The surface this nanobody covered on its target, a DUF1292 domain-containing protein from Nitunavirus, was mostly β-strand with a few adjoining loops, where acidic side chains lay among threonines and hydrophobic residues. All structures and outcomes here were computed by a prediction model, not measured, and real binding may differ.

Target: MRMGNKKRGLFSHLILTQYVDEVGNTHKFGTSDAIYDKDGTALDYQVDFEEGDITIEILAFNHLEDRTEEVLFTATEEDLEFFKQMVKDMEHVFTLKRLRKVSSSDTIVEDITGGEQGDE

Starting nanobody: QVQLQESGGGLVQPGGSLRLSCSASGSGSRILRRGWYRQALGKQRELVANIFGSGLLLYIDSVKGRFTISRDNAKNMVYLQMNSLKPEDTAVYFCNAKTRSRANPFEFFDYWGQGTQVTVSS

This is the structural model for those sequences.
């Protein structure tokens, strides 16, 4: 693995770093960009290249209790299919949402392929 | 294991500025995020600002536009630039780091500095 070579491409979106443990061994990890909602809840993740896991952090400030609320979740290889399905569900749901906005316009044109109405 | 040390506190007049620094040292631990908290006399410790591993910033409403959290990963430093200080900002300021255990990746720890006093008064 050539860490200084941009032709790797695989993890170019991560901030790559390393740390040295108590016995002197070097460990590598990467950090993602974050997303957050309008209320200040944030989500990011970190990739552990050696253990082969991803730690997801969700952080929000609870203004009523004056405390930080946080959830940490470490995803492993066993969770991969779950996350693949979640991404597919997101793509589908957001596509349907866009189609509903289009179909509410004053003009509706049906596709002319098999069983479709002609152009108006 | 992770040791945090704050510096840069002091006495300042209203409208003034201070820059807090936080160094991290000690045995290496995987740091997930860094932050600043403050505790005014007789109050609970409250979040001021967080910086996530991604670089995303979170501020409480009362400091937005006046405070800026930043970091220097090469020096293992986190900073809090505090501008337009008000008497209500008077508190002990603590830096914080959230870490993940290497032995158990589902185990997380908070580390705290000893705090630095910021006093805003005429």
């Amino acid at each position: 693995m050539r860490m200084g070579n941009k032709k790797r491409g695989l993890f170019s979106h991560l901030i790559l770093t390393q740390y040295v443990d108590e016995v002197g061994n070097t460990h590598k990890f990467g950090t993602s960009d974050a997303i957050y909602d309008k209320d200040g809840t944030a989500l990011d993740y970190q990739v552990d290249f050696e253990e082969g896991d991803i730690t997801i952090e969700i952080l929000a400030f609870n203004h009523l209790e004056d405390r930080t609320e946080e959830v940490l979740f470490t995803a492993t290889e066993e969770d991969l299919e779950f996350f693949k399905q979640m991404v597919k569900d997101m793509e589908h749901v957001f596509t349907l949402k866009r189609l509903r906005k289009v179909s509410s316009s004053d003009t509706i044109v049906e596709d002319i392929t098999g069983g479709e109405q002609g152009d108006e | 294991q992770v040791q945090l040390q704050e510096s840069g506190g002091g006495l300042v007049q209203p409208g003034g500025s201070l820059r807090l620094s936080c160094s991290a040292s000690g045995s290496g631990s995987r740091i997930l995020r860094r932050g600043w908290y403050r505790q005014a006399l007789g109050k609970q410790r409250e979040l001021v600002a967080n910086i996530f591993g991604s670089g995303l910033l979170l501020y409480i409403d009362s400091v937005k536009g006046r405070f800026t959290i930043s970091r220097d990963n090469a020096k293992n430093m986190v900073y809090l630039q505090m501008n337009s200080l008000k008497p209500e900002d008077t508190a002990v300021y603590f830096c914080n780091a959230k870490t993940r255990s290497r032995a158990n990746p589902f185990e997380f720890f908070d580390y705290w500095g000893q705090g630095t006093q910021v006093t805003v008064s005429s």

Numbering is sequential along each chain, without an antibody scheme. Every mutation was in the binder, and each step was compared with the best design so far, called the reference.

## Step 1: R30S

R30S removed a positive charge from CDR1. The starting design could not be placed reliably on the target, so none of its residues had assignable contacts. The modelled interaction got weaker, and the placement stayed uncertain.

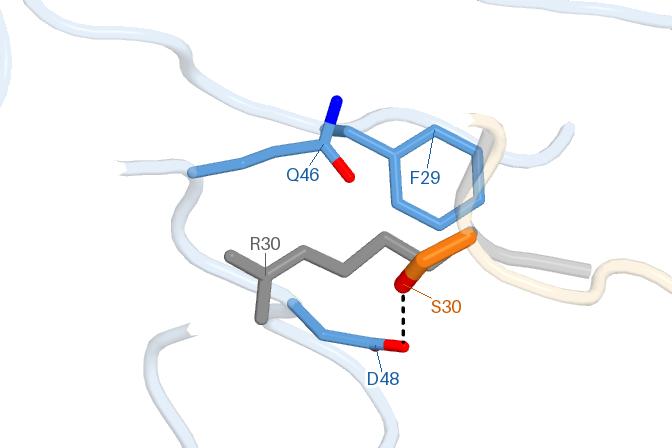
R30S near target F29, Q46 and D48, with the old binder overlaid on the new pose (old side chain gray, new orange, target residues blue). Only one of the repeated predictions is pictured each time, with dashes for its possible hydrogen bonds; the text goes by what most predictions agree on, which may be fewer bonds.

## Step 2: G53L

G53L put a branched hydrophobic side chain on a flexible CDR2 position. This weakened the modelled interaction, with no dependable structure to show why.

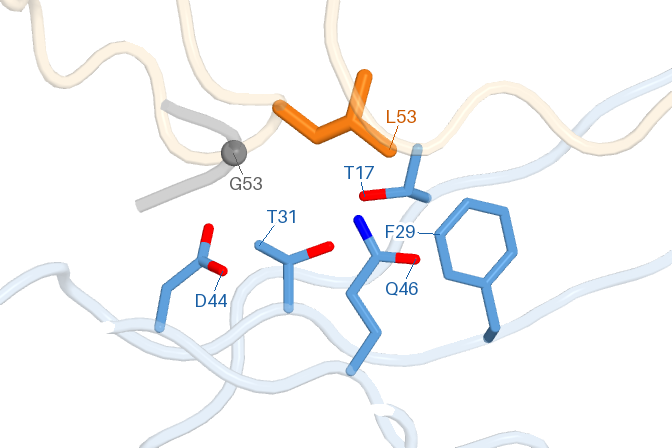
G53L with target T17, F29, T31, D44 and Q46.

## Step 3: G28T and L32F

G28T and L32F enlarged two CDR1 residues. The modelled interaction came out weaker, and neither side chain could be assigned a partner.

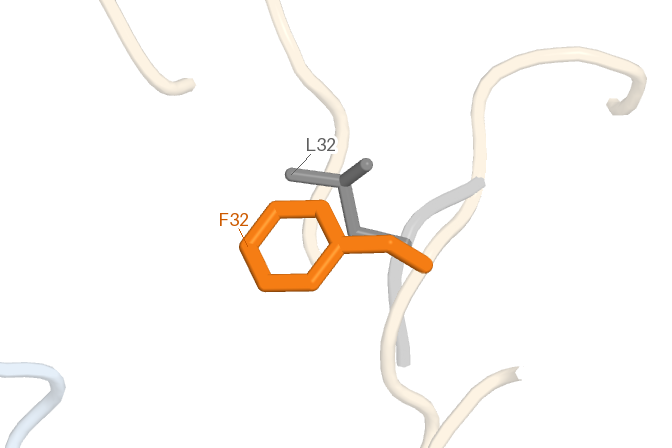
L32F, with the old binder overlaid on the new pose and no target residue near enough to draw.

## Step 4: R102K and F106Y

In CDR3, R102K kept the positive charge and F106Y added a ring hydroxyl. Conservative as they were, the pair gave a weaker modelled interaction, still without a clear binding mode.

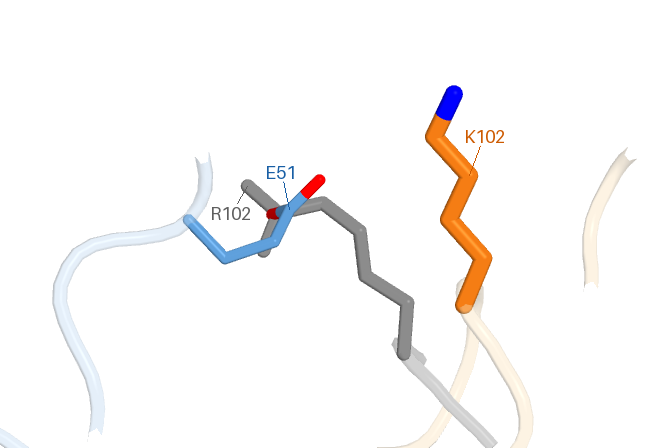
R102K beside target E51, with the old binder overlaid on the new pose.

## Step 5: S29L

S29L replaced a small polar CDR1 residue with a greasy one. The modelled interaction lost strength, and the docking remained unresolved.

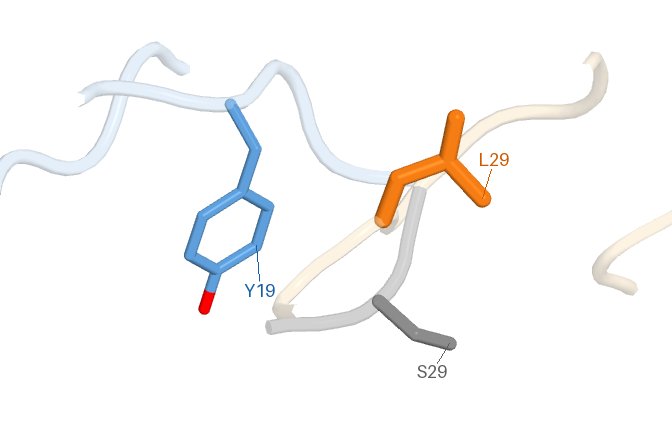
S29L beside target Y19.

## Step 6: L32W, R102K and P105L

L32W added a large ring to CDR1, while R102K and P105L changed a cation and removed a rigid proline in CDR3. Together they weakened the modelled interaction, leaving no trustworthy contacts to interpret.

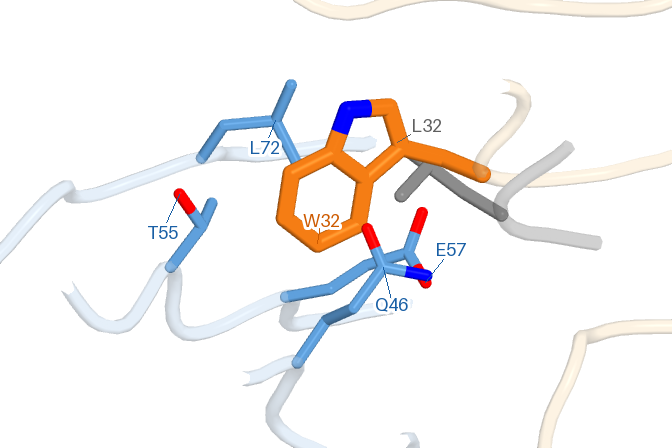
L32W with target Q46, T55, E57 and L72.

## Step 7: I31Y, F52I and K98Y

I31Y and K98Y added aromatic rings to CDR1 and CDR3, and F52I took one from CDR2. The modelled interaction was weaker and the placement unsettled, so the starting design remained the reference.

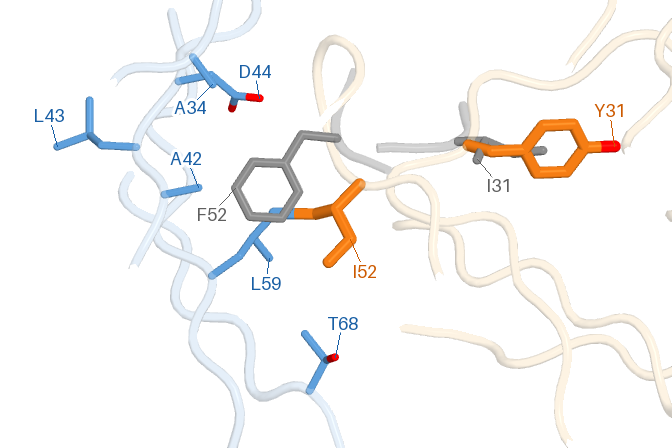
F52I and I31Y with target A34, A42, D44, L59 and T68.

## Step 8: F52Y and G53L

F52Y and G53L changed neighbouring CDR2 residues, neither with known contacts. The modelled interaction got stronger, and this design became the reference.

The binder now had a credible position. Its Y52 lay against target E57 and L59 and hydrogen-bonded to E70, while its L53 rested on target F29 and T31. Since G53L alone had been unfavorable, the tyrosine hydroxyl probably mattered, either by itself or in concert with the leucine.

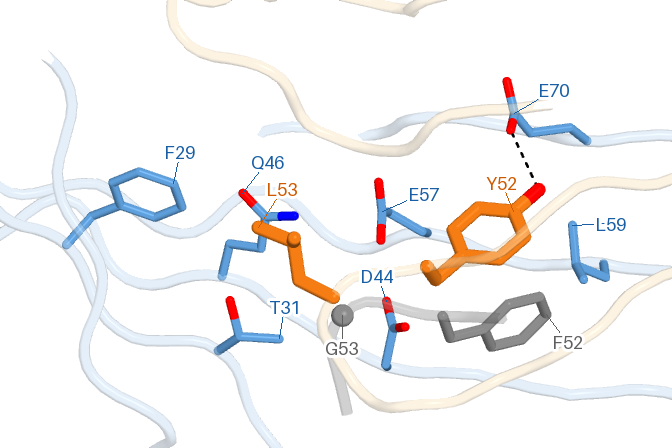
F52Y and G53L with target F29, T31, E57, L59 and E70.

## Step 9: S54I and L56R

S54I and L56R altered CDR2 further along. Binder S54 had touched target D33 and hydrogen-bonded to D44, and binder L56 had sat against target A34, Y36, A42 and L59. The modelled interaction weakened, and the placement became uncertain. Losing the hydroxyl or putting a charge on a hydrophobic patch could each have been responsible.

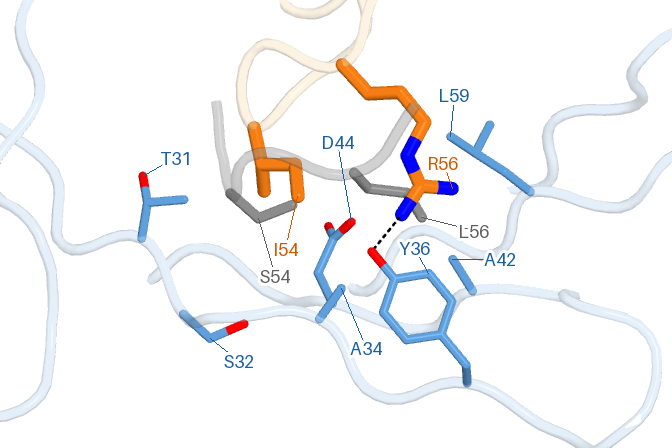
S54I and L56R with target A34, Y36, A42, D44 and L59.

## Step 10: Y52F, L53G and F108Y

Y52F and L53G restored the original CDR2, and F108Y added a hydroxyl in CDR3. The CDR2 pair had contacted target F29, T31, E57, L59 and E70, and binder F108 had leaned on target T55 and L72. The modelled interaction became much weaker, with no reliable docking. That fitted the importance of the CDR2 pair, though F108Y may have contributed.

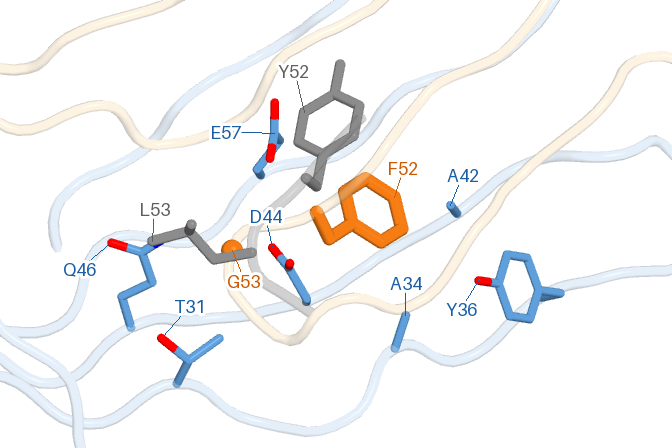
Y52F and L53G with target T31, D44, Q46 and E57.

## Step 11: R102K

R102K, now alone, replaced an arginine that hydrogen-bonded to target H27 and formed salt bridges with E50 and E51. A weaker modelled interaction followed, and the pose was no longer well defined. Charge alone was apparently insufficient, perhaps because arginine's broad guanidinium group can engage several partners more readily than lysine's amine.

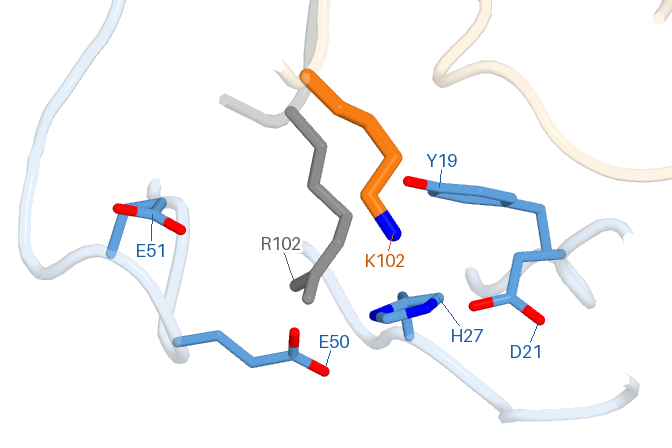
R102K with target Y19, D21, H27, E50 and E51.

## Step 12: S54A

S54A removed only the hydroxyl from the serine that touched target D33 and hydrogen-bonded to D44. That was enough to weaken the modelled interaction and leave the docking in doubt. The bond to the aspartate probably helped anchor CDR2.

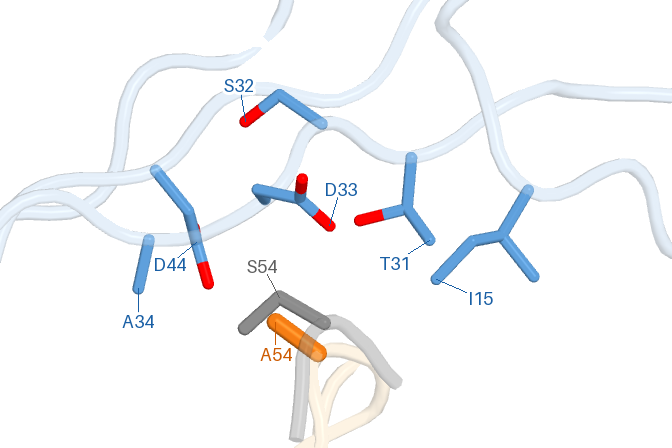
S54A with target T31, S32, D33, A34 and D44.

## Step 13: F106N

F106N exchanged a CDR3 ring that rested on target T74 for a small amide. The modelled interaction grew much stronger, and the mutation was carried forward.

Binder N106 fitted against target F73 and T74 and hydrogen-bonded to the T74 backbone. An amide likely suited this exposed strand backbone better than a nonpolar ring. The binder also shifted: its G28 and S29 backbones gained hydrogen bonds to target E22, and S29 to target Y19, while its R30 left target Y19, F29 and Q46. The gain may therefore not have been purely local.

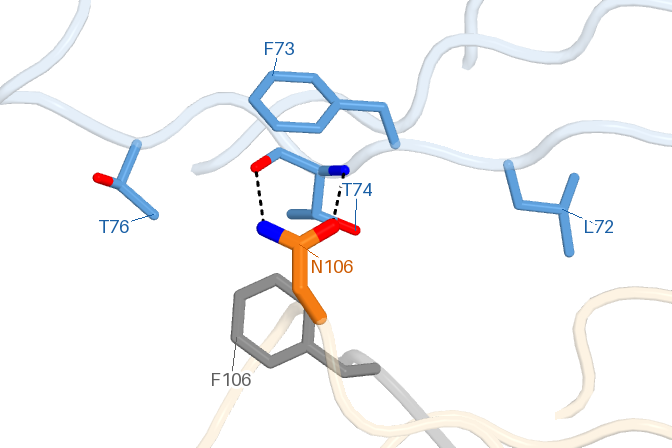
F106N with target L72, F73, T74 and T76.

## Step 14: G26S

G26S added a side chain to a CDR1 glycine that only grazed target E22 and V23. The modelled interaction turned much weaker.

The serine merely brushed target D21 and E22. Nearby, however, binder G28 and S29 lost their hydrogen bonds to target E22, and binder R30 settled against target F29. In this pose, glycine may have allowed the loop shape those bonds needed.

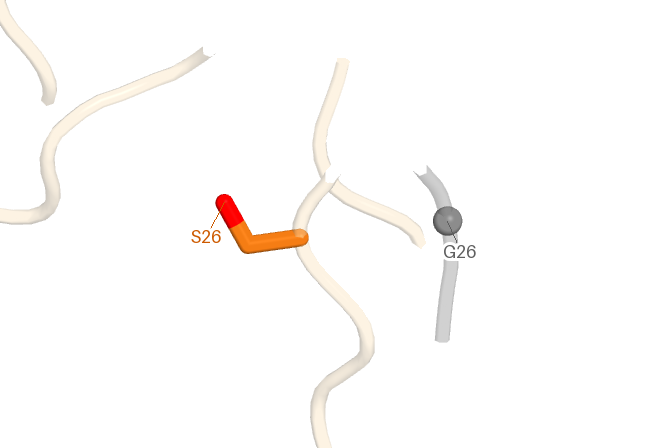
G26S, with the old binder overlaid on the new pose and no target residue within drawing range.

## Step 15: G26S, R30V and L58D

G26S came with R30V and L58D. Binder G26 had skimmed target E22 and V23, and binder L58 had rested on target T68. Binder R30 had hydrogen-bonded to target H27 and formed salt bridges with D48, E50 and E51. The modelled interaction strengthened, and all three mutations entered the reference.

Binder S26 lay just within reach of target Y19 and D21, V30 lightly touched target Q46 and D48, and D58 hydrogen-bonded to target T68. The pose moved, giving up the CDR1 backbone bonds to target Y19 and E22. In exchange, the binder's I31 backbone bonded to target Q46, its L32 met target T55, and its L53 met target Y45. This reseating may have outweighed the lost salt bridges and made S26 tolerable, but no single mutation could be credited.

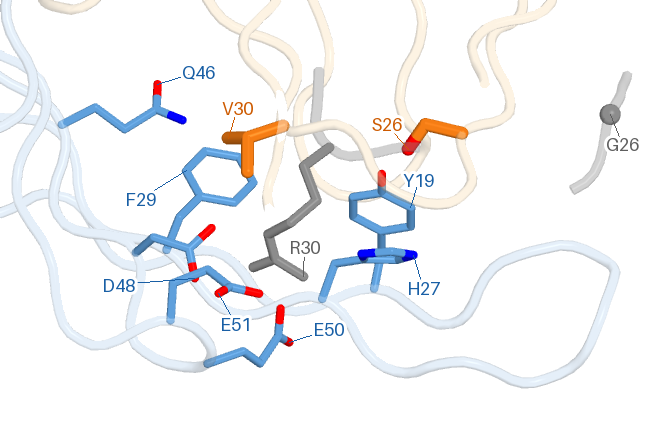
R30V and G26S with target Y19, H27, Q46, D48, E50 and E51.

## Step 16: S26D and I31F

S26D and I31F added charge and bulk to CDR1, where the serine had brushed target Y19 and D21 and the isoleucine backbone had bonded to target Q46. The result was a weaker modelled interaction.

Binder D26 hydrogen-bonded to target Y19, and F31 kept the backbone bond. Other gains included a salt bridge from binder R100 to target D48, while binder N73 lost target F29. These contacts did not explain the decline.

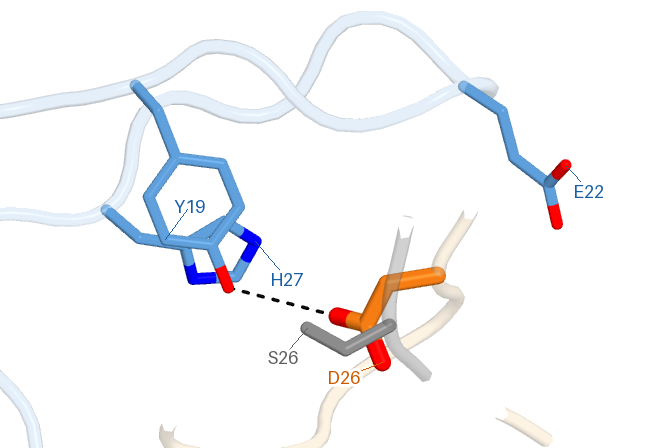
S26D with target Y19, E22 and H27.

## Step 17: I31L, L32K and S54L

I31L, L32K and S54L changed residues that had, respectively, bonded through the backbone to target Q46, rested on T55, and hydrogen-bonded to D44 while touching D33 and A34. The modelled interaction weakened sharply.

Binder L31 lost its bond, while K32 bonded to target Q46 and lay along T55 and L72. Binder L54 made backbone bonds to target D44 and E57 but had no hydroxyl to offer. Around it, CDR2 neighbours lost packing on target A34, Y45 and E57. This agreed with the earlier serine replacements, although the CDR1 mutations may have shared the cost.

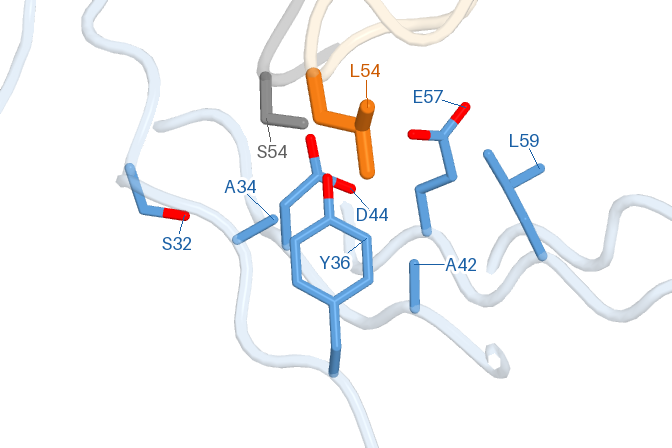
S54L with target A34, Y36, D44, E57 and L59.

## What this target wants

The best design came from step 15 and carried G26S, R30V, F52Y, G53L, L58D and F106N. Its modelled interaction was much stronger than the start's, with a confidently predicted interface.

Final nanobody: QVQLQESGGGLVQPGGSLRLSCSASSSGSVILRRGWYRQALGKQRELVANIYLSGLLDYIDSVKGRFTISRDNAKNMVYLQMNSLKPEDTAVYFCNAKTRSRANPNEFFDYWGQGTQVTVSS

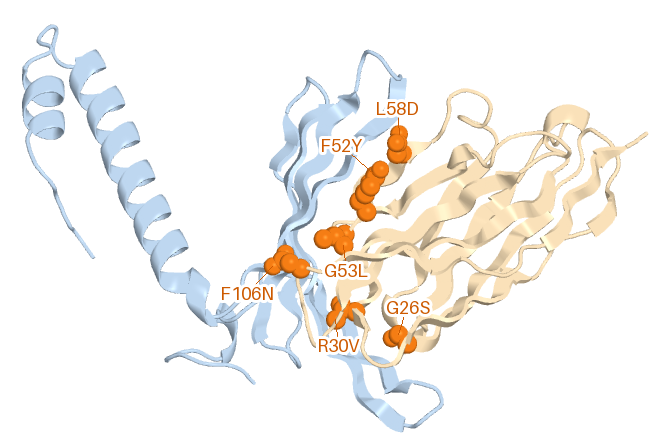
The final complex, with the target pale blue, the binder pale orange and side chains that differ from the start as orange spheres.

In CDR2, the predictions favored tyrosine at 52 against target E57 and L59, together with leucine at 53 against target Y45, Q46 and E57. They also favored serine at 54, whose hydroxyl could reach target D44. In CDR3, they preferred arginine at 102 for target H27, D48 and E51, and asparagine at 106 for the target T74 backbone.

Around these, binder R33 and R100 paired with target E70 and D53, while binder L32, L56 and F108 supplied hydrophobic packing, though none was tested alone. Binder S26, V30 and D58 were favored only as a set.

The predictions argued against replacing binder S54 with a nonpolar residue, swapping R102 for lysine, or introducing G26S or G53L without their accompanying mutations.